Q: What is the target?

A: A 1,4-alpha-glucan branching enzyme sequence from Alphaproteobacteria, possibly a single domain.

Q: And the site?

A: A patch of strands and acidic loops, approached by an antibody Fv. Every structure and binding outcome here is a computer prediction, not a measurement.

Q: The target reads: MSSAHPETDHDRIREWAESHGGRPAKVETEGEGGILRLDFQEPDEDLIEIDWTEFFEIFEDRKLALLLPEGRDSRFNKFVSRD

The starting Fv reads: VH: QVQLVQSGGGLVKPGGSLRLSCAASGFTFSSSEVSWIRQAPGKGLEWVSDIQAGGGETEYADFVKGRLTISRDNVKNSMYLHMNSLRVEDTAVYYCARELLMFDVWGQGTLVTVSA VL: EIVMTQSPGTLSLSPGETATLSCRASQMINFYFGAWYQQRRGQAPRLLIYGDGYRFTDTPDRFRGSGSGTDFILTISRLEPEDFAVYYCQYNVYLPYTFGQGTKLEIK

Here is the predicted structure of the unmutated complex.
Amino acid sequence: MSSAHPETDHDRIREWAESHGGRPAKVETEGEGGILRLDFQEPDEDLIEIDWTEFFEIFEDRKLALLLPEGRDSRFNKFVSRD
Amino acid sequence: QVQLVQSGGGLVKPGGSLRLSCAASGFTFSSSEVSWIRQAPGKGLEWVSDIQAGGGETEYADFVKGRLTISRDNVKNSMYLHMNSLRVEDTAVYYCARELLMFDVWGQGTLVTVSA
Amino acid sequence: EIVMTQSPGTLSLSPGETATLSCRASQMINFYFGAWYQQRRGQAPRLLIYGDGYRFTDTPDRFRGSGSGTDFILTISRLEPEDFAVYYCQYNVYLPYTFGQGTKLEIK
Repeated sequence: MSSAHPETDHDRIREWAESHGGRPAKVETEGEGGILRLDFQEPDEDLIEIDWTEFFEIFEDRKLALLLPEGRDSRFNKFVSRD
Repeated sequence: QVQLVQSGGGLVKPGGSLRLSCAASGFTFSSSEVSWIRQAPGKGLEWVSDIQAGGGETEYADFVKGRLTISRDNVKNSMYLHMNSLRVEDTAVYYCARELLMFDVWGQGTLVTVSA
Repeated sequence: EIVMTQSPGTLSLSPGETATLSCRASQMINFYFGAWYQQRRGQAPRLLIYGDGYRFTDTPDRFRGSGSGTDFILTISRLEPEDFAVYYCQYNVYLPYTFGQGTKLEIK
């Protein structure tokens, strides 16, 4: 099983997501901010597509990291705490 | 409407088997991580098992490994818990739940009673 | 594994009062991943609060969540009869997922 590593670099996250057909999104919430997702399917009723600028603003504000697969081609991703 | 509808519980003797079912509607099931969570009578919530989106990886709580198996059928928009070698302490209401946000959609619960 | 410990175990109050429920994690946590659930007698749990204080769909504004360090706090002001239920907290980042043991909010 390939290990996953937490990624925080914005360019690497965007490039990984786009190369796997992922789009920046969030769950609809009241107010500013939100809960981030990558959307790999068209369309998702519970997700709001956003641009990468908004995505990374939330990502940095909430001190997130993204676990990405290492050493294999997979769409697995999971948001975790940067700590 | 987004919902999870459960079936398949019942009364079984120790050592017996059951299959619990959880049918999804109103959302893209194949893209959703889903779990089984149980609650023994008068007790709190206890996570049992998880299956990732797609036909994804599975995880199990230590107390059920080797006895319970989670599976999904994305064509039927359904998830299952195959229960074997059941023990009296497995008596609980079993919930299925979607993890999109947190556990934001819950099934109605299915009672499993294991009794001699 | 992160253990969530709720207090008090039982809280006895009257309608109209304010309840404060506490949940302590065994280590520092990112409250982005915290959640509160309500379970009324005979019903499935439902999500109330997620992230760092977002109210889920249909959660009344008298429910307020906050977090600092290792502690989640749920405050329920102007208690209504339907609020007397069991409340569970959760930190939803890593498997195995764990819940707090619950706080029962009951009528005095």

How are residues labelled?

A: Sequentially along each chain. HC and LC mark the binder's heavy and light chains; other residues are the target's.

Q: HC R98 forms a salt bridge with D46. What is the predicted effect of HC R98→L on binding?

A: Negative, and strongly so. No reliable pose emerges, probably because leucine cannot pair with the aspartate.

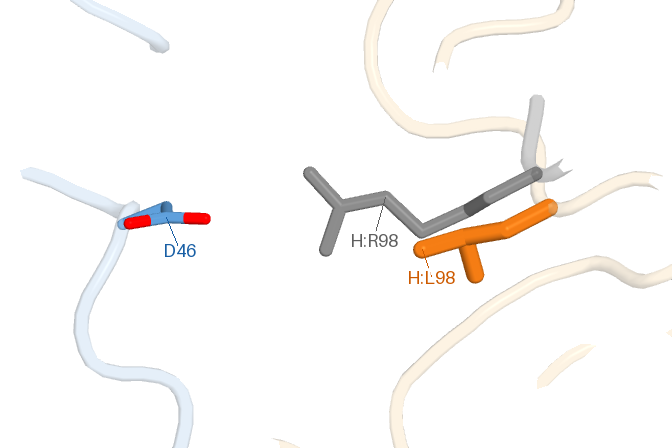
HC R98→L near D46, with the old side chain gray, the new one orange and target residues blue. Each close-up shows one of several predicted models, with close polar atoms joined by dashes; only those that persist from model to model count as bonds in the text.

Q: HC S31, in CDR-H1, has no stable contact. What would you expect from HC S31→K?

A: Expect stronger binding; this becomes the current lead. Lysine forms a salt bridge with D39 and hydrogen bonds to the F40 and E42 backbone. Its reach and charge apparently suit this acidic loop, although HC E57 loses its salt bridge with R72.

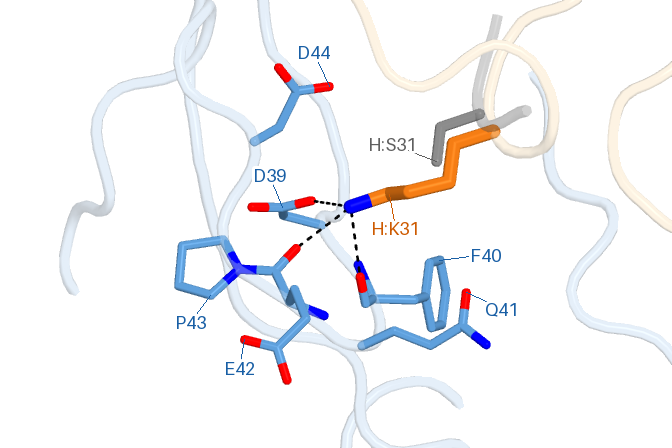
HC S31→K beside D39 through D44.

Q: LC V93 rests against V80. Characterise the effect of LC V93→G.

A: Neutral: predicted binding is essentially unaltered, so the lead stays. Glycine makes a backbone hydrogen bond with S81, which, with new HC packing elsewhere, may offset the missing side chain.

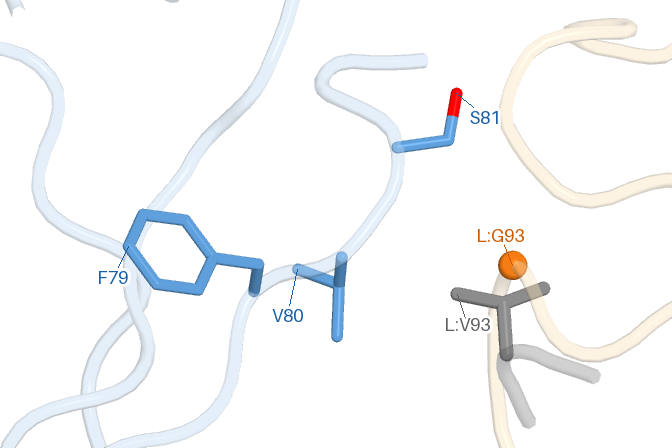
LC V93→G beside F79, V80 and S81.

Q: LC G53 makes no lasting contact. Would LC G53→T strengthen the grip?

A: No, the predicted grip is much weaker, with no dependable pose. Contacts don't explain this; CDR-L2 may need glycine's backbone freedom.

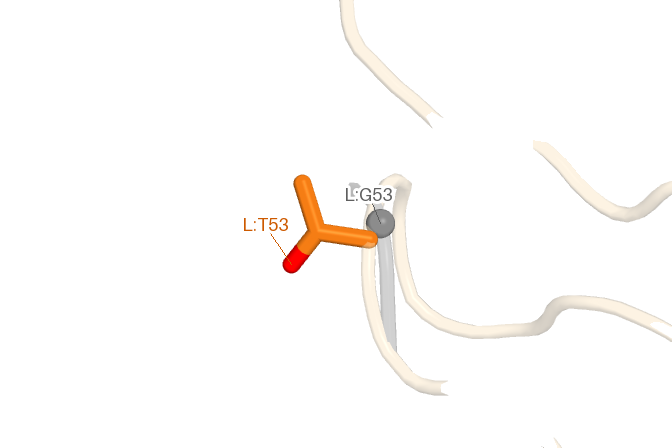
LC G53→T overlaid on the earlier pose, with no target residue close enough to draw.

Q: LC Y94 lies against V80 and hydrogen bonds to the S81 backbone. What is the predicted effect of LC Y94→G?

A: Neutral, and the lead stays. Glycine only grazes K78, suggesting the ring's contacts are dispensable.

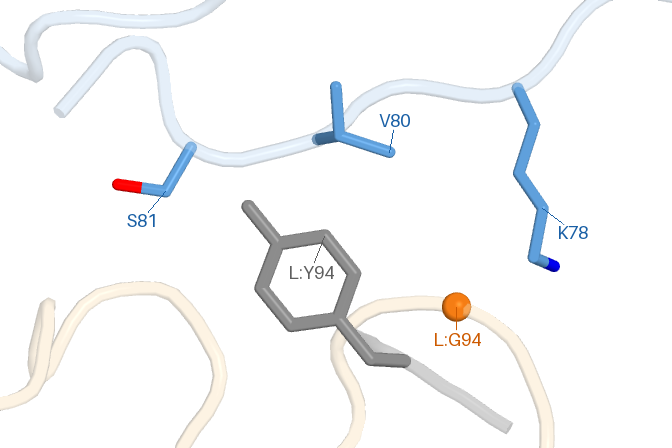
LC Y94→G near K78, V80 and S81.

Q: LC N30 hydrogen bonds to the R62 backbone and to S81, which it also nestles against. What would you expect from LC N30→H?

A: Expect far weaker binding, with no convincing pose. The bulkier ring probably cannot reproduce the amide's two-way hydrogen bonding.

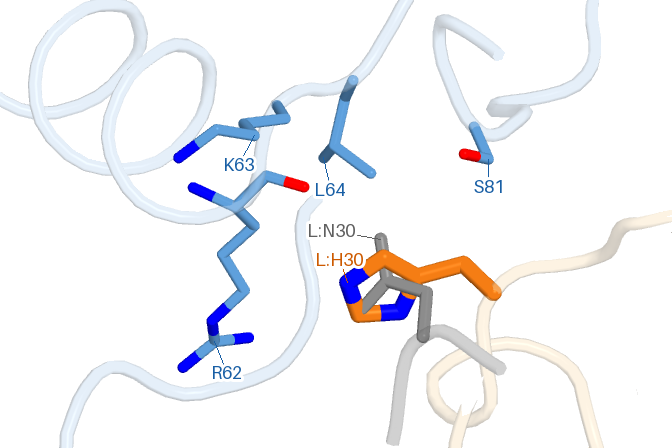
LC N30→H among R62, K63, L64 and S81.

Q: HC E57 touches M1, HC R98 pairs with D46, LC F33 contacts L64 and F79 through S81, and LC Y94 meets V80 and S81. Characterise HC E57→F/HC R98→T/LC F33→L/LC Y94→H.

A: Unfavourable: predicted binding suffers badly, and the pose is uncertain. Losing the arginine is a plausible cause, given the first round, but no mutation is isolated.

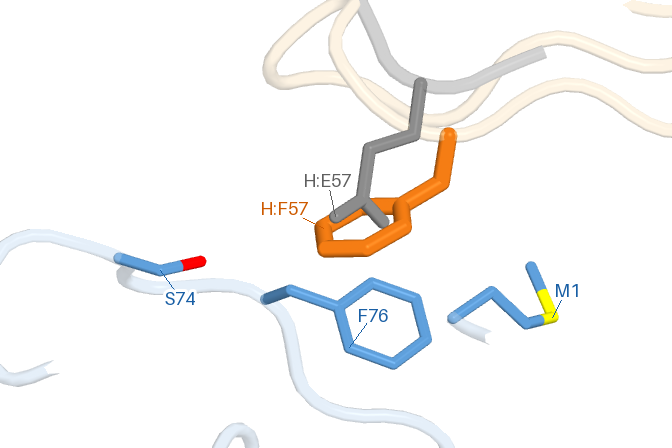
HC E57→F overlaid on the earlier pose, near M1, S74 and F76.

Q: LC Y32 packs against I35, R62 and L64 and hydrogen bonds to the L36 backbone; LC G51 brushes I35 and R62. With HC E57 and LC Y94 placed as before, would HC E57→F/LC Y32→N/LC G51→L/LC Y94→E strengthen the grip?

A: No, the modelled grip weakens sharply, leaving no trustworthy pose. Removing the well-connected ring and crowding the glycine's space could both matter, but the four effects are inseparable.

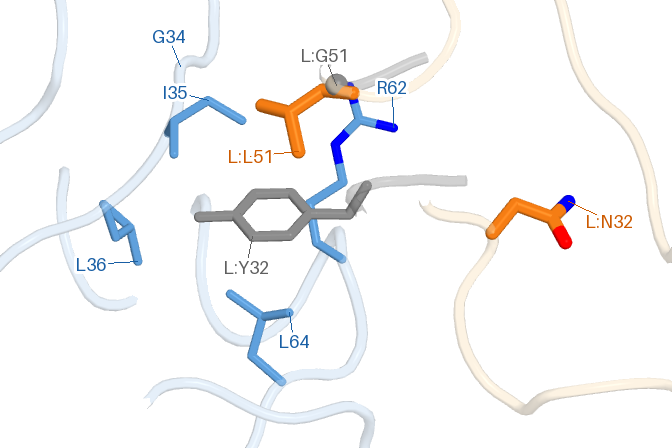
LC Y32→N/LC G51→L overlaid on the earlier pose, near G34, I35, L36, R62 and L64.

Q: LC Y91 grazes S81, LC V93 touches V80, HC R98 pairs with D46, and LC F33 covers L64 and F79 through S81. What is the predicted effect of HC R98→D/LC F33→L/LC Y91→I/LC V93→L?

A: Heavily negative, without a credible pose. Aspartate would likely repel D46, though the other mutations may contribute.

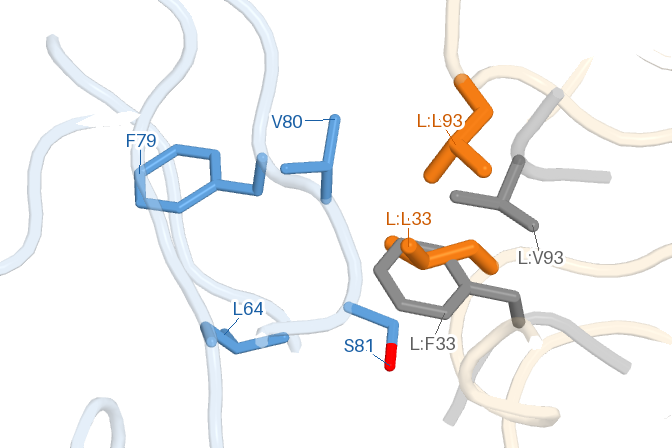
LC F33→L/LC V93→L near L64, F79, V80 and S81.

Q: HC K31 engages D39 and the F40 and E42 backbone. What would you expect from HC K31→Y?

A: Expect weaker binding. Tyrosine hydrogen bonds and packs with Q41, and HC E99 gains a salt bridge with K78, but these apparently cannot replace lysine's network.

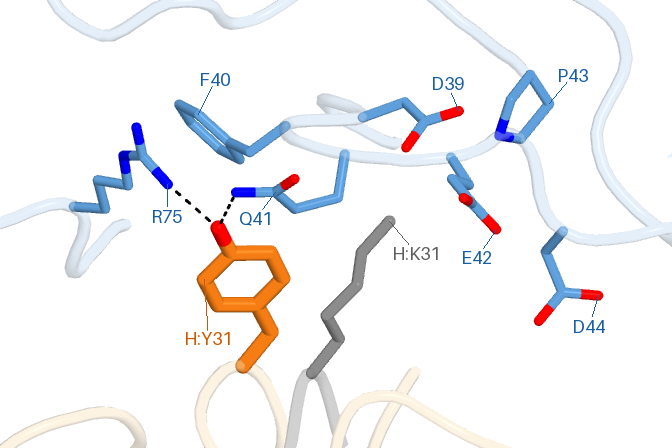
HC K31→Y near D39 through D44, and R75.

Q: Starting from those same lysine contacts, characterise HC K31→R.

A: Unfavourable: predicted binding suffers. Arginine packs and pairs with E42, giving up D39 and the backbone bonds. Charge alone seems insufficient; lysine's compact tip probably fits better.

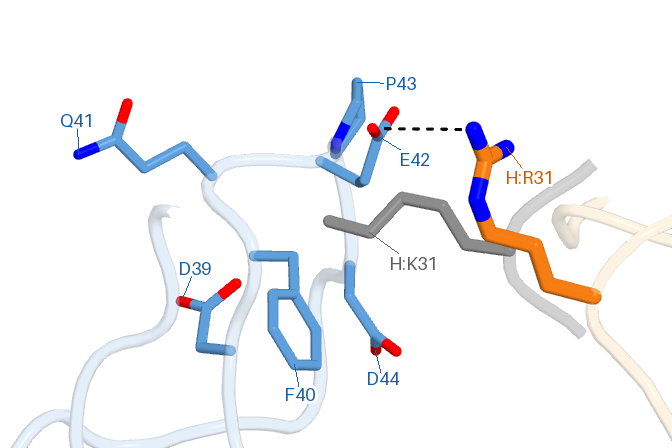
HC K31→R beside D39 through D44.

Q: LC Y91 has only a glancing contact with S81. Would LC Y91→R strengthen the grip?

A: No, the predicted grip is far weaker, and no clear pose forms. That faint contact explains little; the tyrosine may support the Fv's own loops.

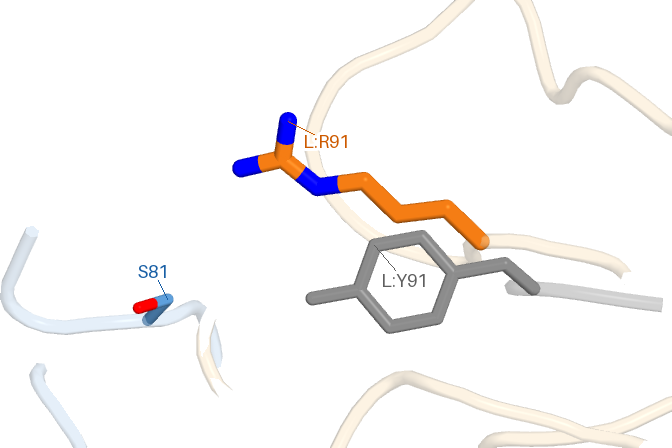
LC Y91→R near S81.

Q: HC Q52 touches F76 and HC E57 touches M1, while HC G54 and LC L95 have no consistent partners. What is the predicted effect of HC Q52→S/HC G54→D/HC E57→H/LC L95→Y?

A: Positive, and all four join the current lead. HC S52 and HC H57 both meet F76, LC Y95 lies against K78, and HC D54 finds no steady partner. Elsewhere, HC E99 pairs with K78, HC K31 reaches D44 and LC Y94 reaches L67. Closer packing around F76 and K78 may help, but no single mutation can be credited.

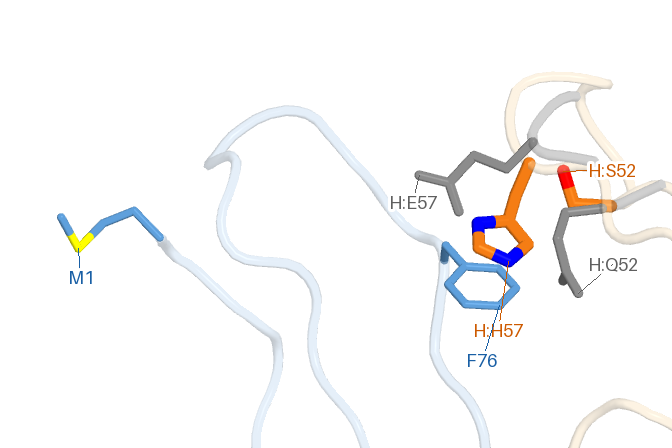
HC E57→H/HC Q52→S near M1 and F76.

Q: HC S32 lacks a stable contact. What would you expect from HC S32→K?

A: Expect stronger binding, making this the current lead. Lysine forms salt bridges with D44 and D46 and packs against the latter, probably complementing more of the acidic loop's charge.

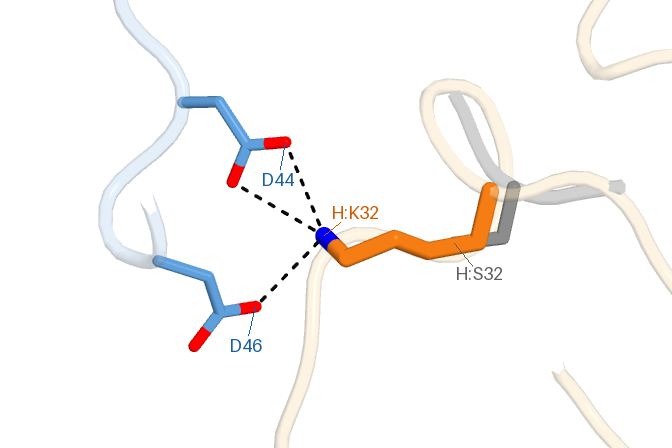
HC S32→K beside D44 and D46.

Q: LC N92 has no regular target partner. Characterise LC N92→D.

A: Neutral: predicted binding hardly moves, so it is not kept. Aspartate finds no partner either. The salt bridge between HC E99 and K78 disappears, apparently at little cost.

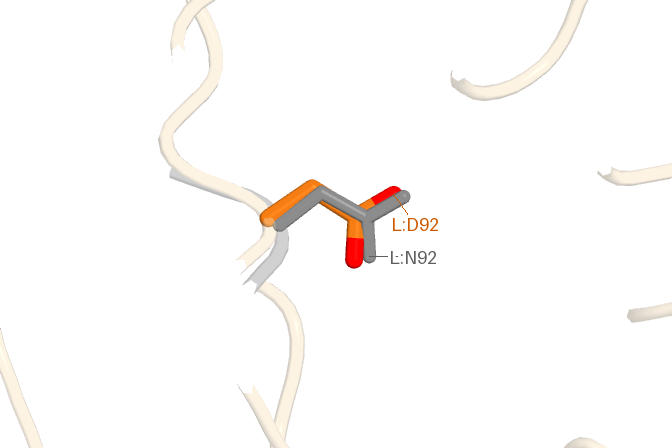
LC N92→D, with no target residue close enough to draw.

Q: LC D52 forms a salt bridge with R62. Would LC D52→G strengthen the grip?

A: No, predicted binding stays roughly where it was, and the lead stands. Glycine just brushes R62, but the LC G51 backbone gains a hydrogen bond to it, perhaps compensating.

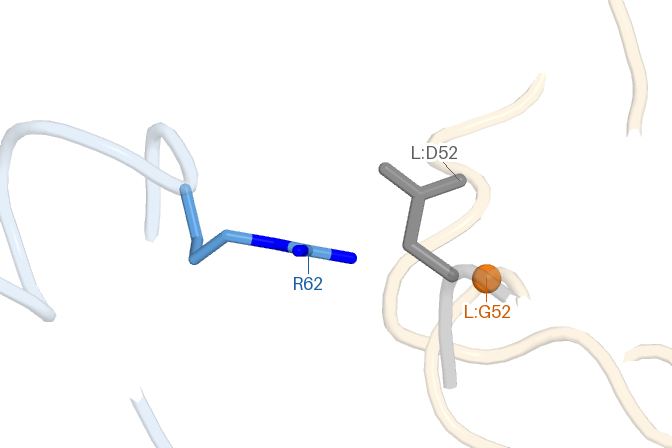
LC D52→G beside R62.

Q: Which design is best overall?

A: The one carrying HC S31→K/HC S32→K/HC Q52→S/HC G54→D/HC E57→H/LC L95→Y. It has a confidently modelled interface and is predicted to bind far better than the start.

Its sequence is: VH: QVQLVQSGGGLVKPGGSLRLSCAASGFTFSKKEVSWIRQAPGKGLEWVSDISADGGHTEYADFVKGRLTISRDNVKNSMYLHMNSLRVEDTAVYYCARELLMFDVWGQGTLVTVSA VL: EIVMTQSPGTLSLSPGETATLSCRASQMINFYFGAWYQQRRGQAPRLLIYGDGYRFTDTPDRFRGSGSGTDFILTISRLEPEDFAVYYCQYNVYYPYTFGQGTKLEIK

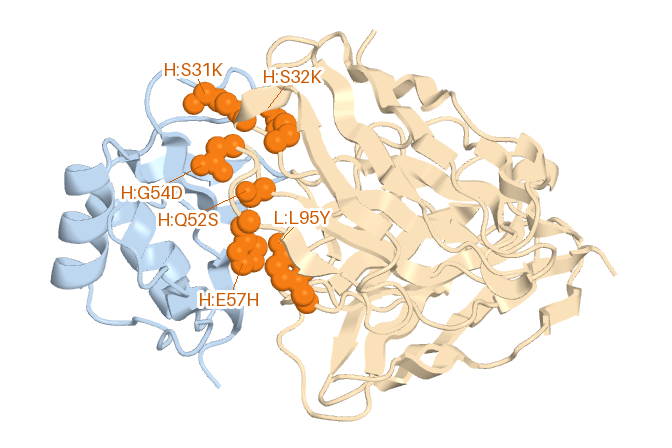
The final complex, with the target pale blue, the binder pale orange and side chains differing from the start as orange spheres.

Q: What does this target want from a binder?

A: The predictions favour positive charge facing the loop from D39 to D46: lysines at HC 31 and 32, and arginine at HC 98. They also favour the small amide of LC N30 between R62 and S81.

In the best model, HC L100 and HC L101 pack against V27, while the rings of LC Y32 and LC F33 cover I35, L64, F79 and V80. HC S52 and HC H57 meet F76, and LC Y95 meets K78, though none of these is tested alone. LC 52, 92, 93 and 94 each tolerate the one single mutation tried.

The predictions argue against removing the charge at HC 98, putting tyrosine or arginine at HC 31, or putting histidine at LC 30. They also warn against threonine at LC 53 and arginine at LC 91, where the original residues seem to matter despite scant target contact.